# Fitting a nanobody to MjaI restriction endonuclease

This site on MjaI restriction endonuclease poses a mixed chemical problem: nonpolar helical surface lies beside strands bearing charged and polar groups. A binder has to cover the former while supplying partners for the latter, which give up water on contact.

Target sequence: MVVNRTFDGYQSEIQTIYGQLEKILKIKIEPAPDEWDRGYNVDYFIKIKNKYIGLQIKPAGYEYITQIINEREQQKKTHKKFTLKYGGEVFYVISITEGKNKIIHNPEVIEKIKKEIEKLKKS

Starting nanobody: QLQLQESGPGLVKPSETLSLTCTVSGGSISNTRYRWGWIRQPPGKGLEWIGHIYYYGLTTYNPSLENRVTISVDTSKNQFSLKLSSVTAADTAVYYCARSEHGRPFLRSLDYRGQGTLVTVSS

Modelled complex:
Amino acid sequence: MVVNRTFDGYQSEIQTIYGQLEKILKIKIEPAPDEWDRGYNVDYFIKIKNKYIGLQIKPAGYEYITQIINEREQQKKTHKKFTLKYGGEVFYVISITEGKNKIIHNPEVIEKIKKEIEKLKKS
Amino acid sequence: QLQLQESGPGLVKPSETLSLTCTVSGGSISNTRYRWGWIRQPPGKGLEWIGHIYYYGLTTYNPSLENRVTISVDTSKNQFSLKLSSVTAADTAVYYCARSEHGRPFLRSLDYRGQGTLVTVSS
Repeated sequence: MVVNRTFDGYQSEIQTIYGQLEKILKIKIEPAPDEWDRGYNVDYFIKIKNKYIGLQIKPAGYEYITQIINEREQQKKTHKKFTLKYGGEVFYVISITEGKNKIIHNPEVIEKIKKEIEKLKKS
Repeated sequence: QLQLQESGPGLVKPSETLSLTCTVSGGSISNTRYRWGWIRQPPGKGLEWIGHIYYYGLTTYNPSLENRVTISVDTSKNQFSLKLSSVTAADTAVYYCARSEHGRPFLRSLDYRGQGTLVTVSS
């Protein structure tokens, strides 16, 4: 995406989890509207036909890993409601710091997102 | 079997740029679980991590070298490369390319390494 240059320019895209996922998945990822954030804990989405895949991206240091695990259990209910209404799964993407970068801590989620994309394309 | 092979000049003049390429065979460089990196061992010294790259372009460099180092990837050729500018005799070392799993220090999660190539910086 050629983005507004708000603060850091093009190199900030690859340094964010959002930008990394767009490059890896080769698909548009859009910020969720406020009601999806507040009501379903969805930060970003991928639209496939008339259905929506949700992404919840949480930054983490090592001291917050347990809190993120507990938070996931509480948020599963809101993610199920999103899926029922909008048709796609919500994926929980954890970021950690590596040097000056944020990286995806749970890279297995990428293959799960790919499978969901293909599933929704066929439905 | 994954194999990594360094190539490039073994003699570089002071103030010039050291340039090496790593060719990956027996497996794909386009893998989200791994980082592709460069390490070196000066004569009589231990291993030094130079930096690494994810196949989608994200780099992390050793802070002591970061103003002189560039690591790049060419997924169509299954290759990644090192450029180290403004070399001095202190940069004389055996240089290795390597693969490492993300999430731990590069040298501690390294699983494949090339045979190494001696680069001498000399007039």

All structures and binding changes here are computed predictions, not measurements. Numbering is sequential along each chain, without an antibody scheme.

At the start, the binder's CDR2 loop region meets target Glu98, Asn101 and several isoleucines, while CDR1 and CDR3 reach target Ile110 and Pro107, respectively. Every change is in the binder, and each variant is compared with its parent, the best design so far.

## Arginine 33 to tyrosine, histidine 102 to isoleucine

The binder with both changes is predicted to outbind its parent and becomes the new parent. Arg33 only grazes target Pro107 and Glu108, whereas Tyr33 rests against Pro107, and Ile102 keeps histidine's contact there. Less polar neighbors plausibly suit proline's ring, though neither change can be credited alone.

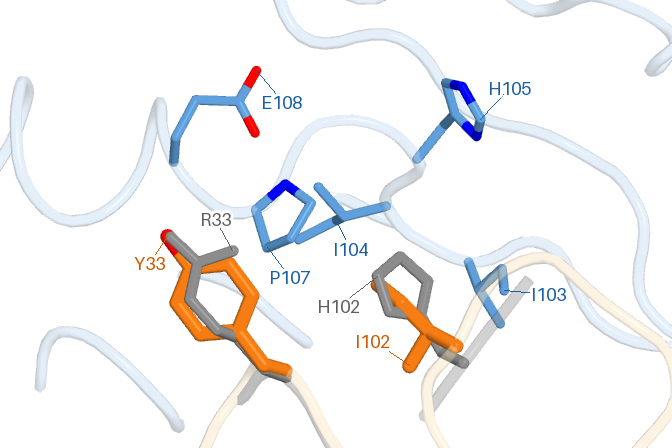
Arginine 33 to tyrosine and histidine 102 to isoleucine near target Pro107 and Glu108, with old side chains gray, new ones orange and target residues blue. Each close-up shows one of several predicted models, with close polar atoms joined by dashes; the description keeps to bonds found in a majority of the models.

## Tyrosine 56 to leucine

With leucine here, the binder is expected to bind far worse. The parent's Tyr56 hydrogen-bonds to target Gln20 and lies against it and Ile24. The variant has no reliable placement, suggesting that nonpolar character alone is insufficient.

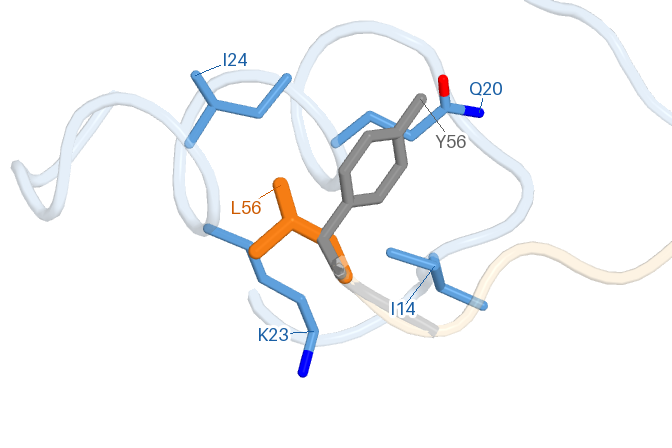
Tyrosine 56 to leucine, overlaid on the parent's pose near target Gln20 and Ile24.

## Tyrosine 54 to methionine

In the modelled complex, this variant binds far less favorably. Tyr54 hydrogen-bonds to target Glu98 and presses against it and Ile103. Methionine's contacts are uncertain, but it lacks both a flat ring and a donor for the carboxylate.

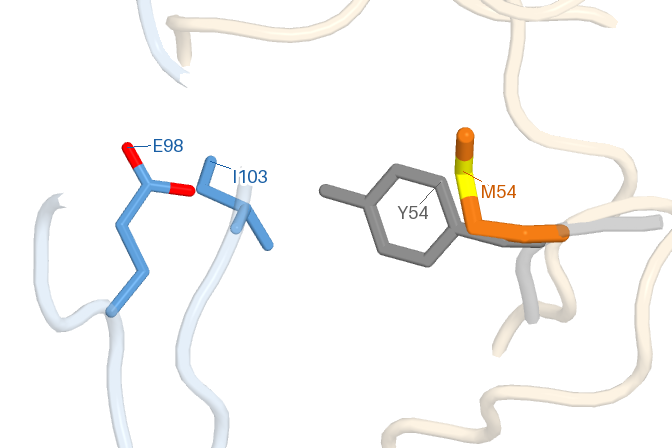
Tyrosine 54 to methionine beside target Glu98 and Ile103.

## Arginine 35 to proline

As for proline at 35, predicted binding is about like the parent's. The salt bridge to target Glu98 disappears, as do binder Thr32's contact with target Ile110 and binder Tyr56's hydrogen bond. New contacts may compensate: binder Asn31 hydrogen-bonds to target Lys114, and binder Tyr33 meets target Ile24 and Ile110. The parent stays.

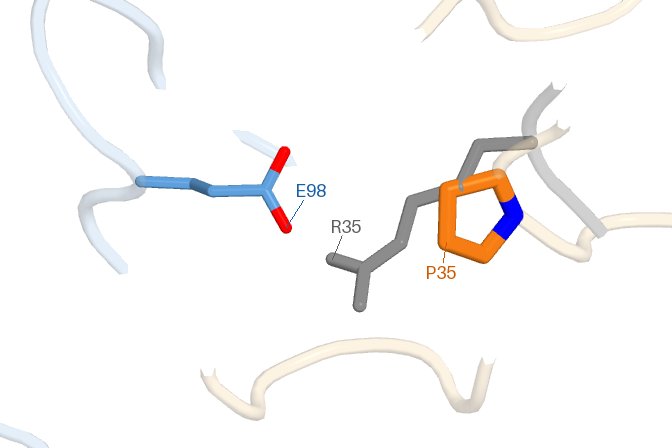
Arginine 35 to proline beside target Glu98.

## Tyrosine 56 to histidine

The histidine variant is predicted to fall far short of the parent. Tyrosine's contacts with target Gln20 and Ile24 have no dependable replacement. Histidine is aromatic and can hydrogen-bond, but may be too short or too polar here.

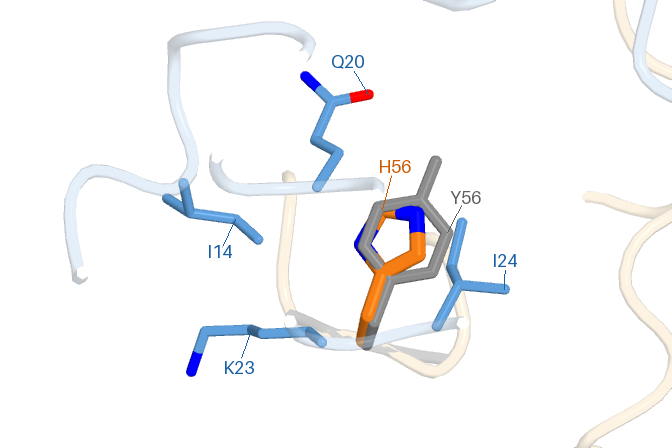
Tyrosine 56 to histidine, overlaid on the parent's pose near target Gln20 and Ile24.

## Tyrosine 54 to proline, tyrosine 55 to arginine

If both changes are made, predicted binding is far worse. Tyr54 engages target Glu98 and Ile103, while Tyr55 brushes target Ile24; the variant's position is unresolved. Proline may distort the loop and arginine adds charge near nonpolar surface, but their effects cannot be separated.

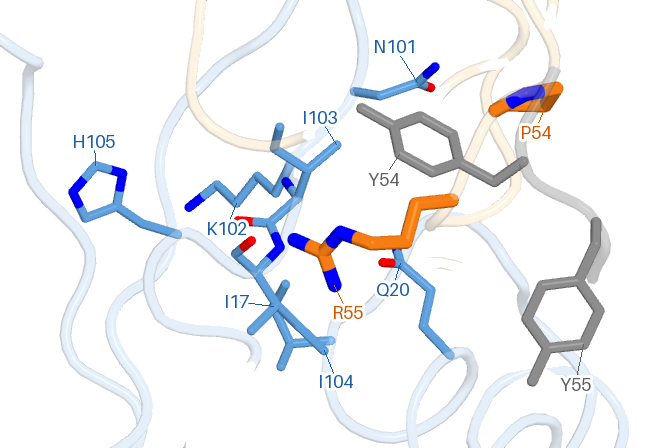
Tyrosine 54 to proline and tyrosine 55 to arginine, overlaid near target Gln20 and Ile103.

## Tyrosine 54 to asparagine, leucine 58 to asparagine

Modelled with the target, this variant binds far less favorably. Binder Tyr54 normally covers target Ile103, and binder Leu58 sits against target Ile14 and Asn101. No clear arrangement emerges, perhaps because small amides cover isoleucines poorly.

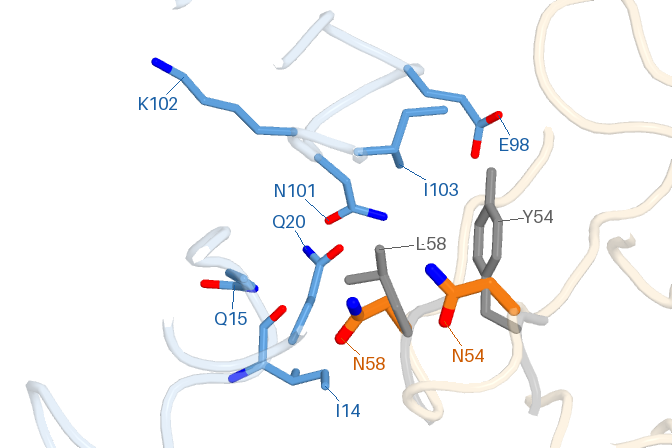
Tyrosine 54 and leucine 58 to asparagine, overlaid near target Ile14, Glu98 and Ile103.

## Tyrosine 55 to serine

For serine at 55, the prediction is much looser binding. Tyr55 only skims target Ile24, so its contacts do not explain why the variant cannot be placed reliably. The ring might support the loop's shape.

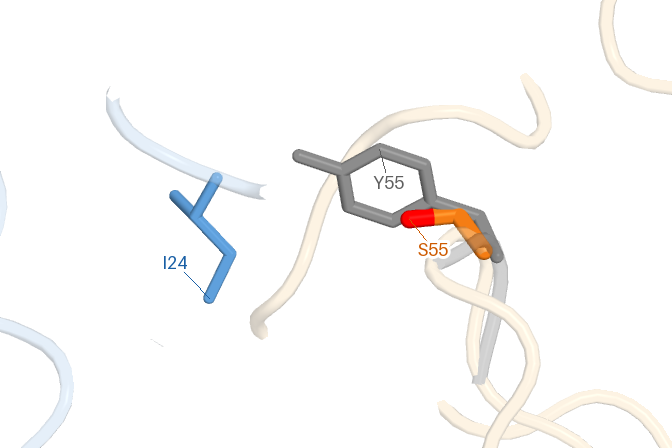
Tyrosine 55 to serine, overlaid on the parent's pose near target Ile24.

## Leucine 58 to glutamine, threonine 60 to histidine

The binder with this pair is predicted to underperform the parent by far. Leu58 contacts target Ile14 and Asn101, and Thr60 hydrogen-bonds to target Glu98 and Asn101. The new contacts are uncertain; glutamine's polarity, histidine's bulk or both could be responsible.

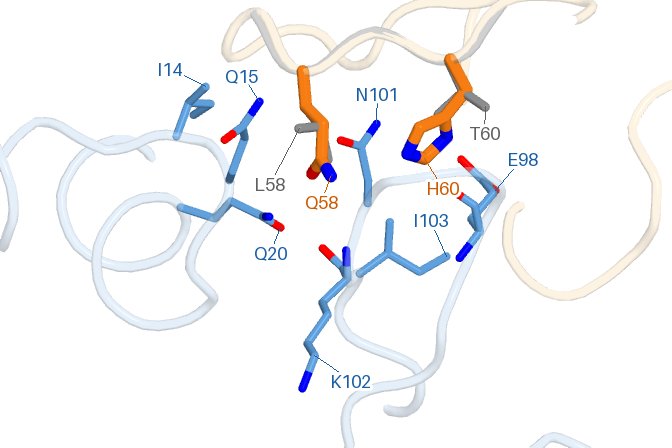
Leucine 58 to glutamine and threonine 60 to histidine, overlaid near target Ile14, Glu98 and Asn101.

## Leucine 58 to phenylalanine

With phenylalanine here, the binder is expected to bind far worse. Leucine fits against target Ile14 and Asn101, whereas the variant finds no convincing fit. Both side chains are nonpolar, so size or shape probably matters.

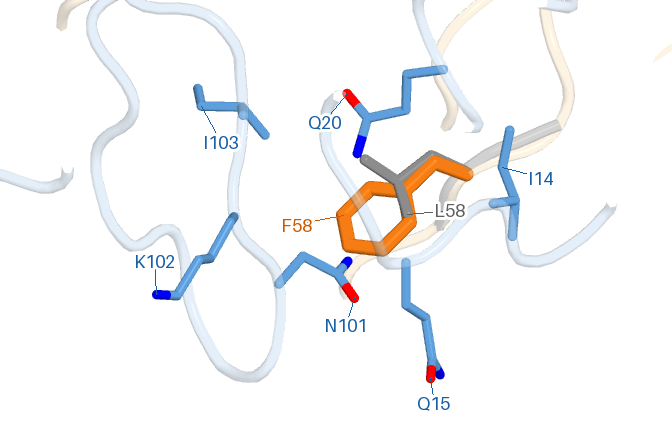
Leucine 58 to phenylalanine, overlaid on the parent's pose near target Ile14 and Asn101.

## Tyrosine 54 to isoleucine

In the computed complex, this variant binds far less favorably. Its placement is uncertain. Isoleucine could suit target Ile103 but, like methionine, cannot reproduce tyrosine's hydrogen bond to target Glu98, which may explain both losses.

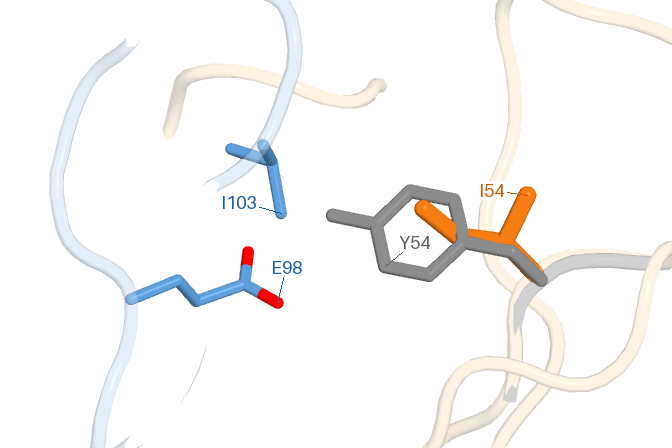
Tyrosine 54 to isoleucine, overlaid on the parent's pose near target Glu98 and Ile103.

## Histidine 52 to asparagine, tyrosine 54 to lysine

As for this pair, predicted binding is far looser. Both original rings touch and hydrogen-bond to target Glu98, and the variant has no trustworthy geometry. Lysine offers a complementary charge, but that apparently cannot make up for losing both rings.

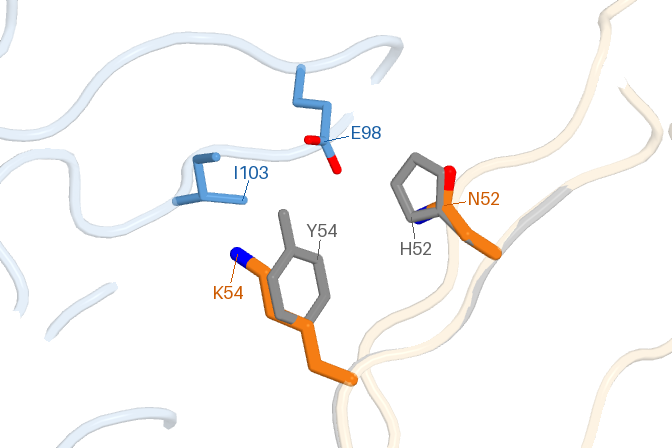
Histidine 52 to asparagine and tyrosine 54 to lysine, overlaid near target Glu98 and Ile103.

## Tyrosine 56 to serine, leucine 58 to phenylalanine

The binder with both changes is predicted to trail far behind the parent. The original residues cover target Ile14, Gln20, Ile24 and Asn101; their replacements cannot be located confidently. Phenylalanine alone already gives a large loss, so serine's share is unknown.

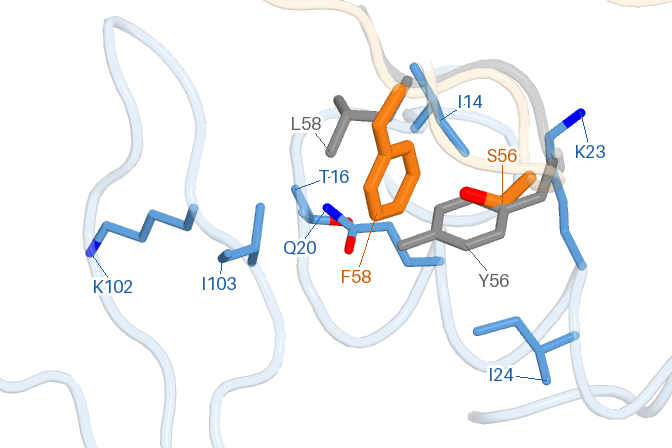
Tyrosine 56 to serine and leucine 58 to phenylalanine, overlaid near target Ile14, Gln20 and Ile24.

## Tyrosine 55 to lysine

If lysine goes here, predicted binding is far worse. As with serine, the complex becomes poorly defined, which a glancing contact with target Ile24 cannot explain. A structural role for tyrosine would fit both results.

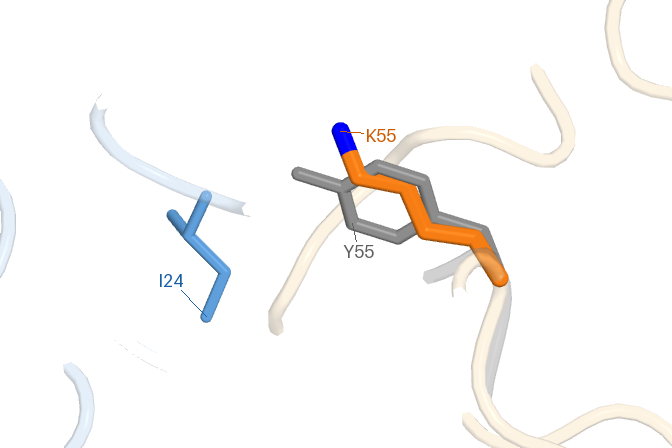
Tyrosine 55 to lysine, overlaid on the parent's pose near target Ile24.

## Threonine 60 to asparagine, isoleucine 102 to arginine

Modelled with the target, this variant binds far less favorably. Thr60 hydrogen-bonds to target Glu98 and Asn101, and Ile102 leans on target Pro107. The new contacts are unresolved, so either disturbed hydrogen bonds or charge beside the proline could be the cause.

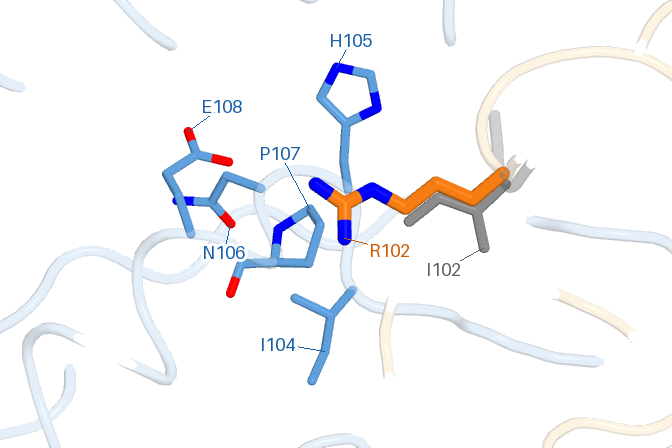
Isoleucine 102 to arginine, overlaid on the parent's pose near target Pro107 and Glu108.

## Isoleucine 102 to leucine, glycine 103 to tryptophan

For these changes, the prediction is much looser binding. Binder Ile102 meets target Pro107, and binder Gly103 lightly touches target Tyr62. The variant has no clear docking position. Tryptophan may crowd or stiffen CDR3, though leucine's different branching could also contribute.

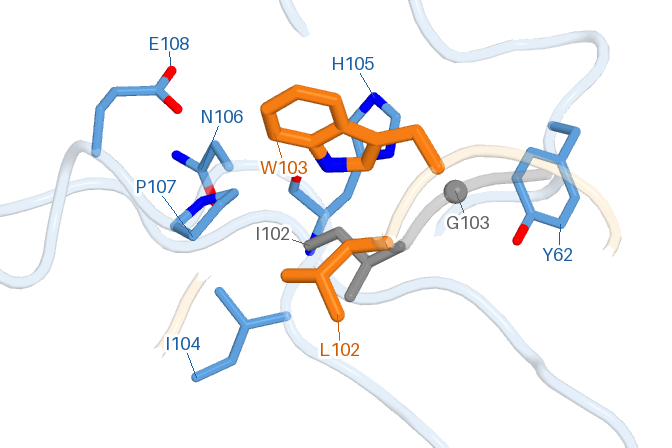
Isoleucine 102 to leucine and glycine 103 to tryptophan, overlaid near target Tyr62 and Pro107.

## Threonine 32 to isoleucine

The binder with isoleucine at 32 is predicted to outbind the parent and replaces it. Thr32 contacts target Ile24 and Ile110, whereas Ile32 contacts target Ile24 and Pro107. Trading a hydroxyl for more hydrocarbon probably suits this nonpolar patch. Binder Tyr56 loses its hydrogen bond to target Gln20, suggesting that bond is dispensable.

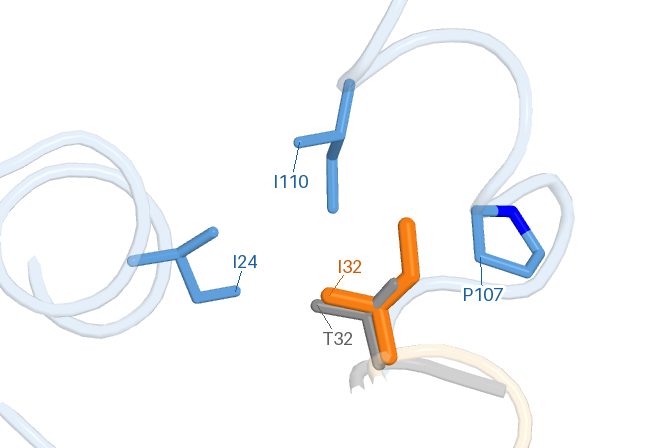
Threonine 32 to isoleucine beside target Ile24, Pro107 and Ile110.

## Isoleucine 32 to valine, threonine 60 to asparagine

With both changes, the binder is expected to bind about equally well, and the parent stays. Val32 keeps isoleucine's contacts and adds target Ile110. Asn60 loses threonine's hydrogen bonds to target Glu98 and Asn101, while binder Leu58 gains contact with target Gln15. Gains may offset losses. Tolerance of Asn60 hints that Arg102 drove the earlier loss, although the backgrounds differ.

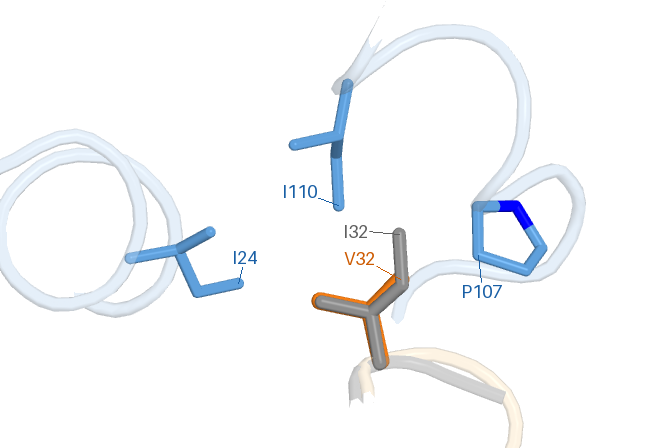
Isoleucine 32 to valine beside target Ile24, Pro107 and Ile110.

## The resulting design

The best design combines threonine 32 to isoleucine, arginine 33 to tyrosine and histidine 102 to isoleucine. It is predicted to bind far better than the start, with moderate confidence in its interface.

Final sequence: QLQLQESGPGLVKPSETLSLTCTVSGGSISNIYYRWGWIRQPPGKGLEWIGHIYYYGLTTYNPSLENRVTISVDTSKNQFSLKLSSVTAADTAVYYCARSEIGRPFLRSLDYRGQGTLVTVSS

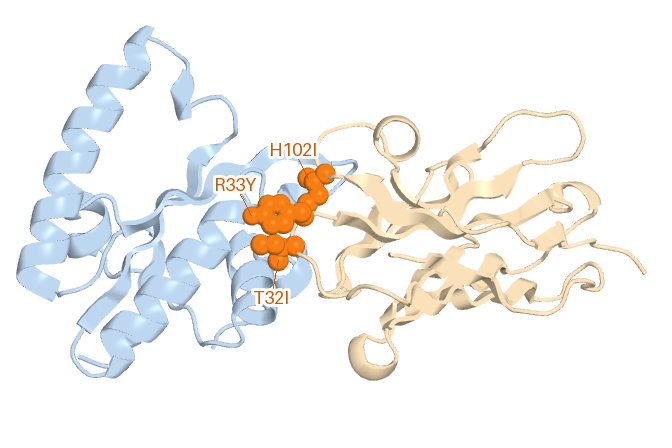
The final complex, with the target pale blue, the binder pale orange and side chains that differ from the start as orange spheres.

## What this target wants

The predictions favor nonpolar coverage of target Ile24 and Pro107, with a branched side chain such as isoleucine at binder position 32. Binder Tyr33 and Ile102 are favored as a pair, though of the two only Tyr33 retains clear contact with Pro107 in the final complex.

They also favor preserving CDR2. Binder Tyr54 offers a hydroxyl to target Glu98 and a ring to target Ile103, binder Tyr56 spreads across target Ile14, Gln20 and Ile24, and binder Leu58 fits against target Ile14 and Asn101. Binder Tyr55 appears important despite little contact.

Around that core, binder His52, Thr60 and the Thr59 backbone supply hydrogen bonds to target Glu98 or Asn101, and binder Arg35 and Glu66 form salt bridges with target Glu98 and Lys100, respectively. Positions 35 and 60 show some latitude, while 59 and 66 are untested. Above all, the predictions argue against trading the tyrosines at 54, 55 and 56 for smaller or nonaromatic side chains, or enlarging Leu58 to phenylalanine.